The target is a sulfurtransferase from a Porticoccaceae bacterium.

Target sequence: MVNSNKNLKKLDSWNSHVAEAFADELQIAFQEEHLEIVKLARSFFDEYGFSPSLRPLCKYIALNLETKKANGLYLNKLFPGSPAKNIAYIAGIPKPKNCL

Starting minibinder sequence: GFEFFLKNLSFEELEDFVMDFFFKYMRKTKNPEIKKEIKKIFAEFVEEAEEEDEKKILEIVKKFLRLLAEDPEASEEFLSDLLFIIKKFIKLMQ

Computed backbone of the complex, before any changes:
Amino acid sequence: MVNSNKNLKKLDSWNSHVAEAFADELQIAFQEEHLEIVKLARSFFDEYGFSPSLRPLCKYIALNLETKKANGLYLNKLFPGSPAKNIAYIAGIPKPKNCL
Amino acid sequence: GFEFFLKNLSFEELEDFVMDFFFKYMRKTKNPEIKKEIKKIFAEFVEEAEEEDEKKILEIVKKFLRLLAEDPEASEEFLSDLLFIIKKFIKLMQ
């Protein structure tokens, strides 16, 4: 079955309260550190037209936020399991293509 | 110099340089048709870099160079740097 691979569209009606509700569904205690990352994932989507996987997201964080937060260990701490997939879900953007 | 700096880079490090080129050029180009094509090429690059398909990665980077060669806003230095990176990819794949 391939319907599980279909990406959701970017949500236009998104804010920090919507993001917190999505994070609660994933059992993530949503804080400012999460919000700044999911906002960057939305900005990436707006700028480049696709949802970032972990490696391009880390490069984008290094350019636009802080290099010490631009790594998989930090992101997995905030978004355990599948960080790029969980970040995209909370950010209201489609699942990254390579995170089936 | 620059050539010596890049002499000992891994395939993954060369991929990182190419990714930085995508980020940098997307922010500089004002031509909407070039932007549209770069977005497509960048998405393909990310996919194939994660699949670790070296031959496809090289073909995508060559496609990027060919697109930029048609863009009058592309600097000579940027084209030269990208061409040098392509040569390094080819050498590492031998």

All structures and effects on binding are computed predictions, not measurements.

## Candidate 1

Lys24Thr + Phe42Ala changes a helix 2 lysine with no lasting target contact and a helix 3 ring that lies against target Phe44, Tyr48 and Phe50. The pair is predicted to be severely damaging, so the starting design remains the incumbent. No reliable binding mode emerges, plausibly because alanine leaves the aromatic patch unfilled.

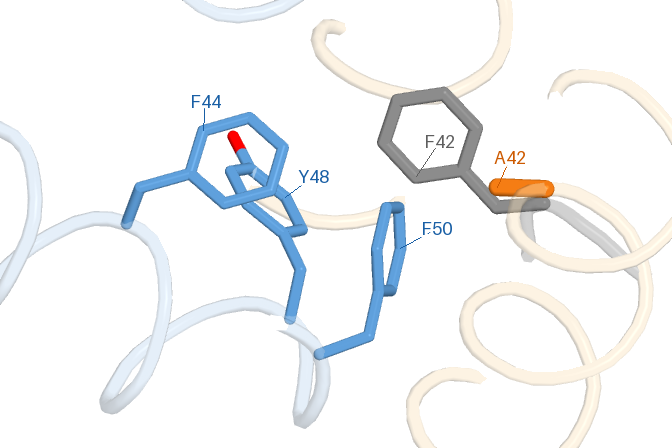
Phe42Ala, overlaid on the incumbent's pose, with the old side chain gray, the new one orange and target Phe44, Tyr48 and Phe50 blue. The close-ups each come from a single predicted structure, whose polar contacts are dashed; the text goes by what most predictions agree on, which may be fewer bonds.

## Candidate 2

Met19Arg + Glu50Ser replaces a helix 2 methionine resting on target Arg55, Pro56 and Lys59, and a helix 3 glutamate hydrogen-bonded to target Ser53 and Asn98. The predicted effect is highly damaging. The binder cannot be placed with confidence; its new arginine may be repelled by the two basic target residues.

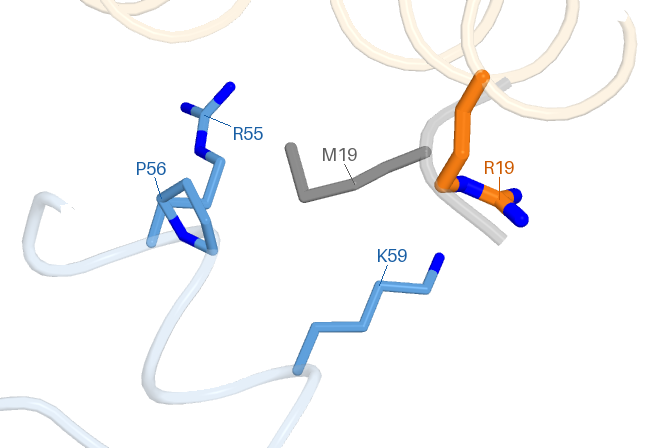
Met19Arg beside target Arg55, Pro56 and Lys59.

## Candidate 3

Phe23Ile + Phe42Ala exchanges two rings. Binder Phe23, on helix 2, touches target Phe44, Tyr48, Lys59, Tyr60 and Leu63, while Phe42 covers the aromatic patch. Together the changes are predicted to be very damaging. No convincing complex forms, and suspicion falls on Phe42Ala, which candidate 1 shares.

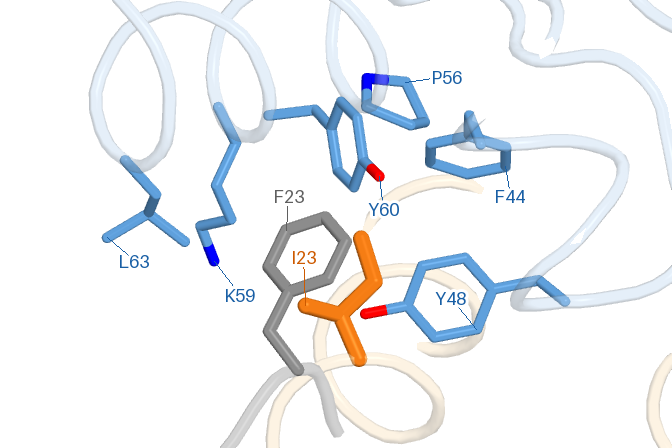
Phe23Ile among target Phe44, Tyr48, Lys59, Tyr60 and Leu63.

## Candidate 4

In Asp20Ile + Lys39Arg, the original helix 2 aspartate forms a salt bridge with target Lys59, and the helix 3 lysine leans on target Tyr48. This combination is predicted to be advantageous and becomes the incumbent.

Binder Arg39 keeps the Tyr48 contact and adds hydrogen bonds to the backbone of target Asp46 and Glu47, a role suited to its guanidinium group. Ile20 has no stable partner, but binder Asp16 takes over the bridge to Lys59. The gain may come from adding hydrogen bonds while that lysine stays paired.

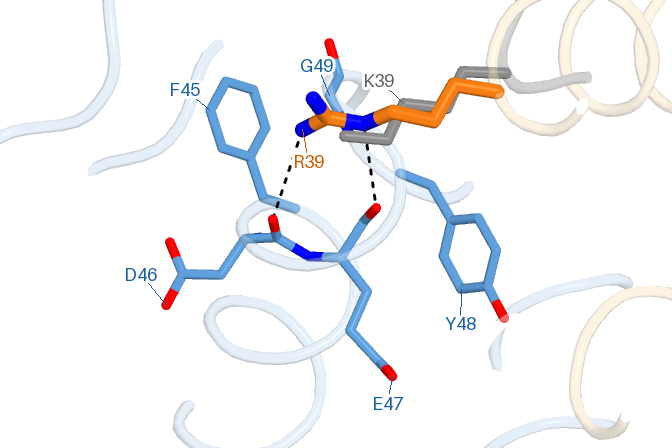
Lys39Arg near target Asp46, Glu47 and Tyr48.

## Candidate 5

Arg39Asn + Ala43Val alters the arginine that bonds to the target backbone and a helix 3 alanine touching target Phe50. It is predicted to be strongly damaging. The binder's placement becomes uncertain. Asparagine is probably too short to reproduce the arginine's contacts, and valine may crowd Phe50.

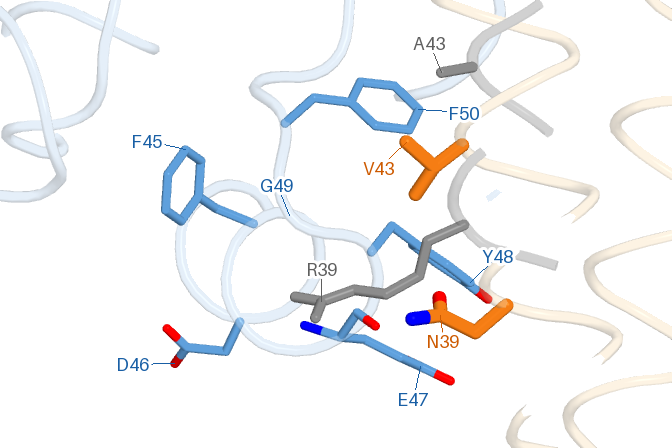
Arg39Asn + Ala43Val with target Asp46, Glu47, Tyr48 and Phe50.

## Candidate 6

Glu12Ser + Phe42Ile changes a helix 2 residue with a backbone hydrogen bond to target Arg55, along with the ring on the aromatic patch. A severely damaging effect is predicted, with no dependable pose. Isoleucine is hydrophobic, but its branched shape may substitute poorly for a flat ring among other rings.

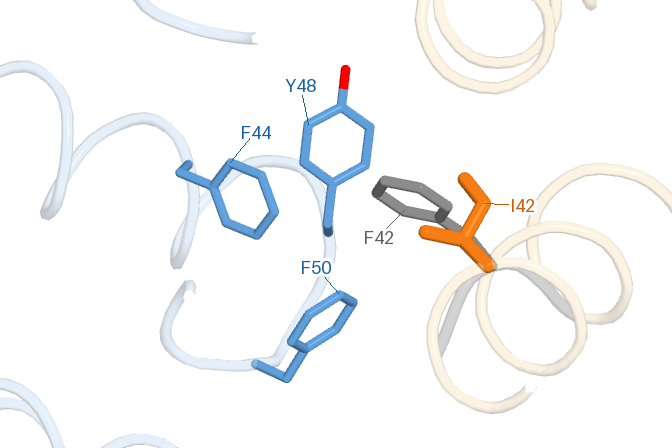
Phe42Ile facing target Phe44, Tyr48 and Phe50.

## Candidate 7

Asp16Gly + Met19Phe replaces the helix 2 aspartate bridging target Arg55 and Lys59, and the methionine lying against those same residues. The pair is predicted to be highly damaging. No trustworthy complex results. Glycine removes the charge pairing and may loosen the helix, while a rigid ring may not fit the methionine's space.

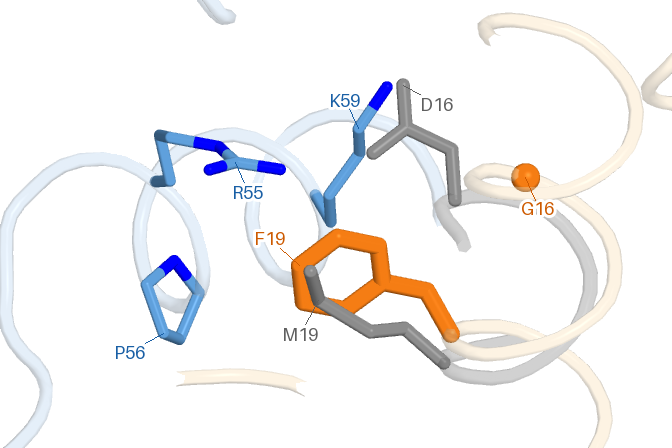
Asp16Gly + Met19Phe beside target Arg55, Pro56 and Lys59.

## Candidate 8

Asp16Trp + Arg39Val swaps out that same bridging aspartate and the arginine at target Asp46, Glu47 and Tyr48. Prediction marks this as very damaging and leaves the binding mode unresolved. A likely cause is that neither hydrophobic replacement can supply its predecessor's polar interactions.

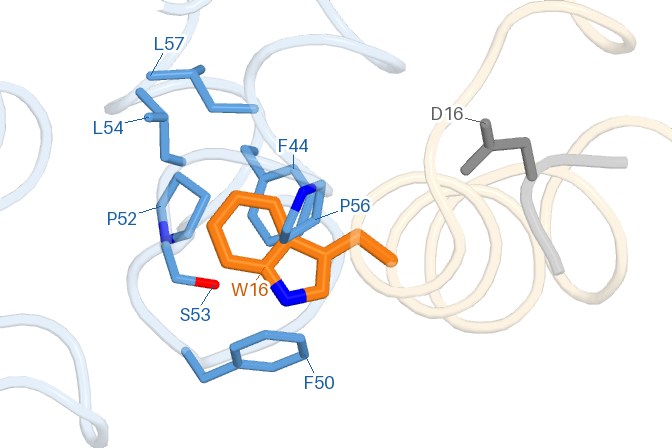
Asp16Trp, overlaid on the incumbent's pose, with target Phe50, Ser53, Leu54 and Pro56 among the residues drawn.

## Candidate 9

Phe23Ile + Met26His changes the ring spanning target Phe44, Tyr48, Lys59, Tyr60 and Leu63, and a helix 2 methionine on target Tyr48. The result is predicted to be advantageous, and both changes enter the incumbent.

Binder Ile23 gives up Phe44, keeps the other contacts and gains a backbone hydrogen bond with Tyr48. His26 lies against target Glu47 and Tyr48. Binder Ile20 now reaches target Lys59, although Glu12 stops packing against target Arg55 and Arg39 loses its bond to the target Glu47 backbone. The smaller residue at 23 may let helix 2 settle differently, but neither change can be credited alone. Since Ile23 is accommodated here, Phe42Ala looks the likelier problem in candidate 3.

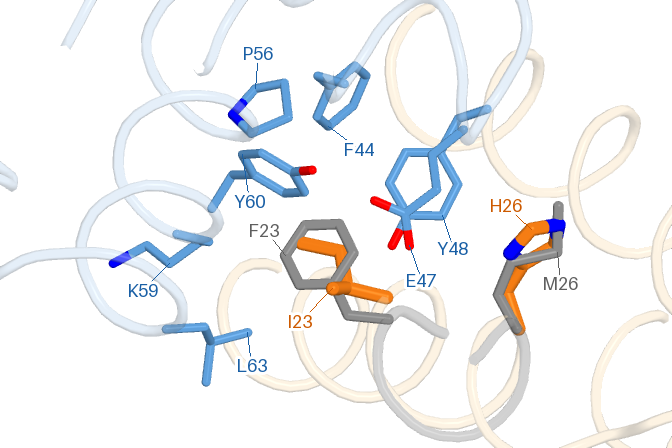
Phe23Ile + Met26His among target Phe44, Glu47, Tyr48, Lys59, Tyr60 and Leu63.

## Candidate 10

Met19Gln + Arg27Met + Ala49Tyr alters the methionine on target Arg55 and Pro56, a helix 2 arginine bonded to target Glu47 and Asn64, and a helix 3 alanine grazing Arg55. The trio is predicted to be severely damaging, and no credible pose is found. Loss of the arginine's salt bridge, polarity at 19 and bulk at 49 could each contribute.

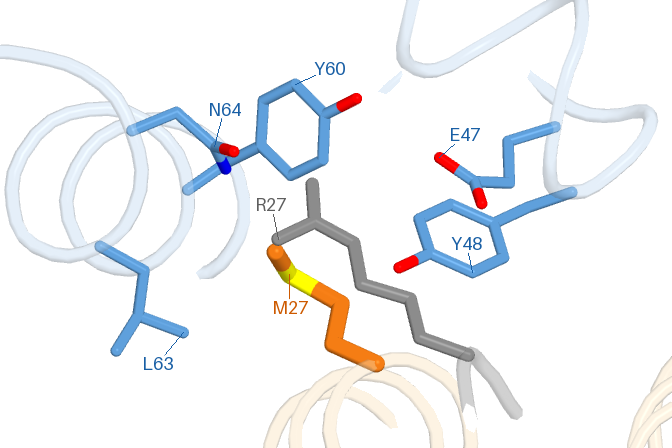
Arg27Met near target Glu47, Leu63 and Asn64.

## Candidate 11

Phe42Trp + Glu47Trp replaces the ring on the aromatic patch and the binder's own Glu47, which forms a salt bridge from helix 3 to target loop residue Lys97. The computed effect is strongly damaging. The complex is poorly defined; tryptophan may be too large at 42, and at 47 it removes a complementary charge.

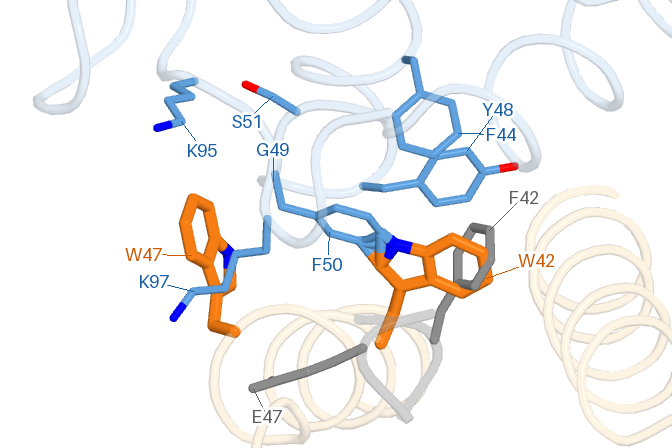
Phe42Trp + Glu47Trp with target Phe44, Tyr48, Phe50 and Lys97.

## Candidate 12

Met19Leu + Lys24Thr + Ala49Val changes the methionine on target Arg55 and Pro56, a lysine that only brushes target Leu63, and the alanine grazing Arg55. This set is predicted to be advantageous and is carried forward as the incumbent.

Binder Leu19 contacts target Lys59 as well as Arg55 and Pro56, Thr24 settles against Leu63, and Val49 remains marginal. Leucine plausibly suits the proline and the hydrocarbon stems of the two basic side chains, though the benefit cannot be assigned to one change. The presence of Lys24Thr here also points to Phe42Ala as the liability in candidate 1.

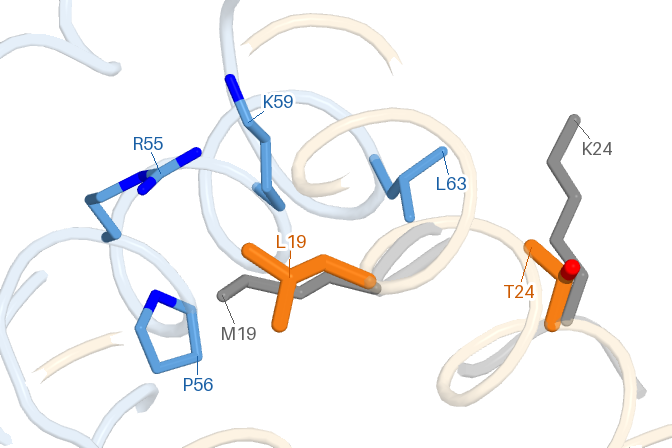
Met19Leu + Lys24Thr beside target Arg55, Pro56, Lys59 and Leu63.

## Candidate 13

Arg27His + Ala43Leu replaces the arginine linking target Glu47 and Asn64, and the alanine on target Phe50. It is predicted to be highly damaging. His27 retains only a hydrogen bond to target Glu47, Leu43 finds no consistent contact, and binder Glu50 loses target Ser53 and Asn98. The larger leucine may push helix 3 away from these loops.

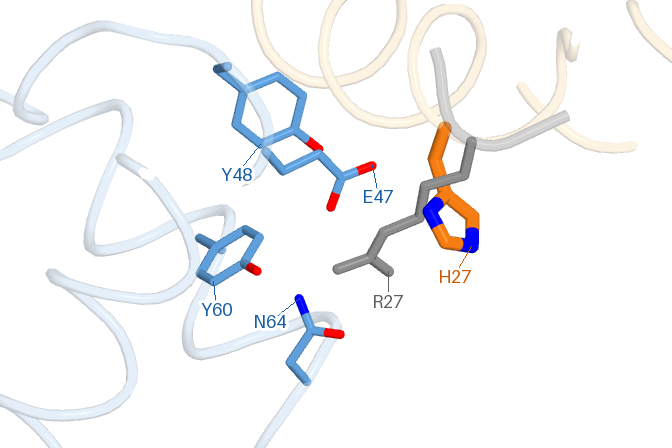
Arg27His with target Glu47, Tyr48, Tyr60 and Asn64.

## Candidate 14

Arg27His + Phe78Asp changes that arginine again, together with a helix 5 phenylalanine that has no regular target contact. The prediction is a damaging effect. His27 again hydrogen-bonds to target Glu47 without the salt bridge or the Asn64 bond, which probably explains the decline. Asp78 stays off the interface, though it could affect the binder's fold.

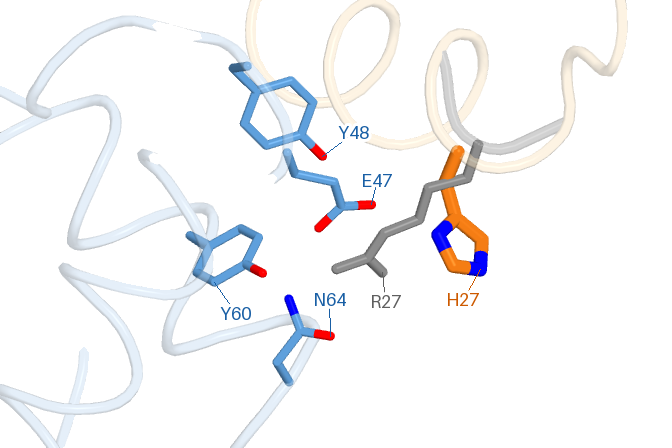
Arg27His near target Glu47 and Asn64.

## Candidate 15

Leu9Val + Glu12Lys + Ala43Leu involves a loop leucine without a steady target partner, the glutamate backbone-bonded to target Arg55, and the alanine on target Phe50. These changes are predicted to be damaging. The contacts are essentially unchanged and do not explain the result, although a lysine near Arg55 could introduce repulsion.

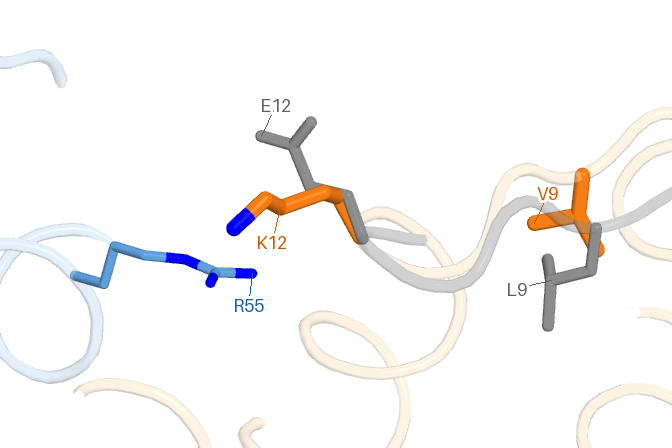
Leu9Val + Glu12Lys with target Arg55.

## Candidate 16

Val46Ile + Val49Trp enlarges two helix 3 valines, the first seated on target Phe50 and Pro56, the second skimming target Arg55. The pair is predicted to be very damaging. Both new residues reach target Leu100, and Ile46 loses Pro56 while gaining a backbone hydrogen bond with target Asn98. Binder Glu50 loses Ser53 and Asn98, suggesting that the added bulk displaces more useful contacts than it creates.

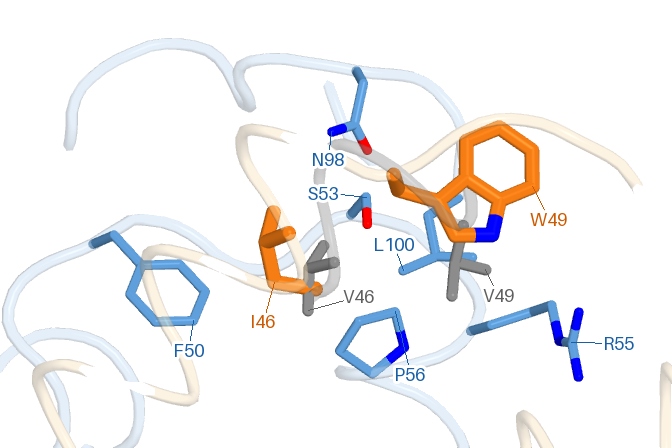
Val46Ile + Val49Trp among target Phe50, Pro56, Asn98 and Leu100.

## Candidate 17

Arg27Tyr + Phe42Met + Glu50Lys replaces the arginine at target Glu47 and Asn64, the ring on the aromatic patch, and the glutamate at target Ser53 and Asn98. A severely damaging outcome is predicted.

Tyr27 rests on target Leu63, Met42 misses target Phe44, and Lys50 scarcely meets target Lys97. The binder shifts, and although its Glu12 and Asp16 find new contacts, Glu12 and Glu15 lose their bonds to target Arg55. Weakening several anchors at once probably allows this movement.

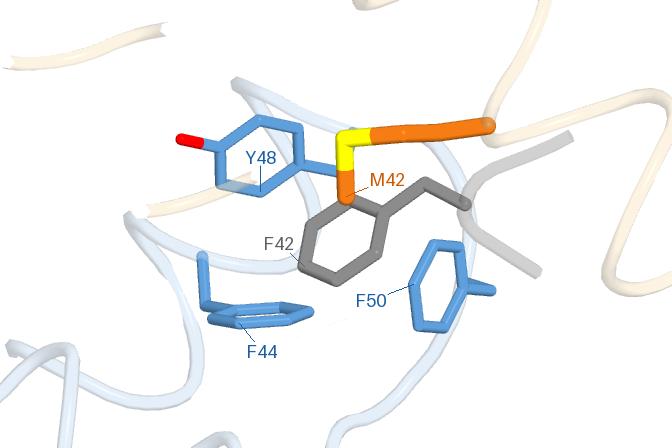
Phe42Met facing target Phe44, Tyr48 and Phe50.

## Final design

Candidate 12 is the best design overall and is predicted to be far better than the start. It carries Met19Leu + Asp20Ile + Phe23Ile + Lys24Thr + Met26His + Lys39Arg + Ala49Val.

Final sequence: GFEFFLKNLSFEELEDFVLIFFITYHRKTKNPEIKKEIRKIFAEFVEEVEEEDEKKILEIVKKFLRLLAEDPEASEEFLSDLLFIIKKFIKLMQ

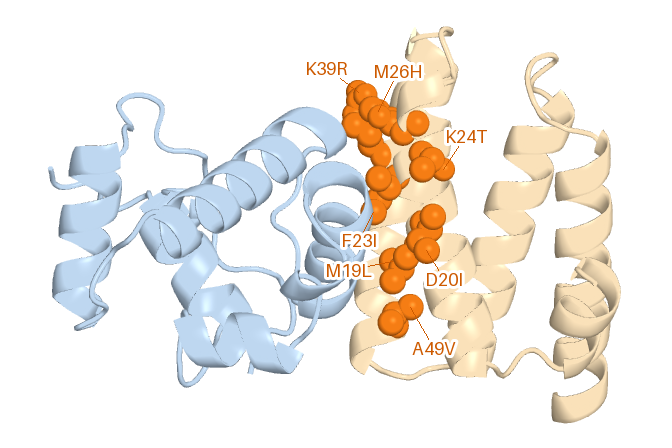
The final complex, with the target pale blue, the binder pale orange and side chains that differ from the start as orange spheres.

The predictions favor a closely fitted hydrophobic center on binder helices 2 and 3. Phe42 covers target Phe44, Tyr48 and Phe50, with small Ala43 and Val46 alongside. Aliphatic Leu19, Ile20 and Ile23, assisted by Thr24, follow the target surface from Arg55 to Leu63, while His26 and the long Arg39 lie against target Tyr48.

Around this center, they favor complementary polar groups: acidic binder residues at 15 and 16 for target Arg55 and Lys59, arginine at 27 for target Glu47 and Asn64, and glutamates at 47 and 50 for the target loops bearing Lys97, Ser53 and Asn98.

Because changes always came in combination, preferences at single positions remain inferences. With that limit, the predictions argue against replacing binder Phe42, removing these charged partners, shortening residue 39, placing a charged, polar or aromatic residue at 19, or adding bulk at 43 and 46 or a large ring at 49.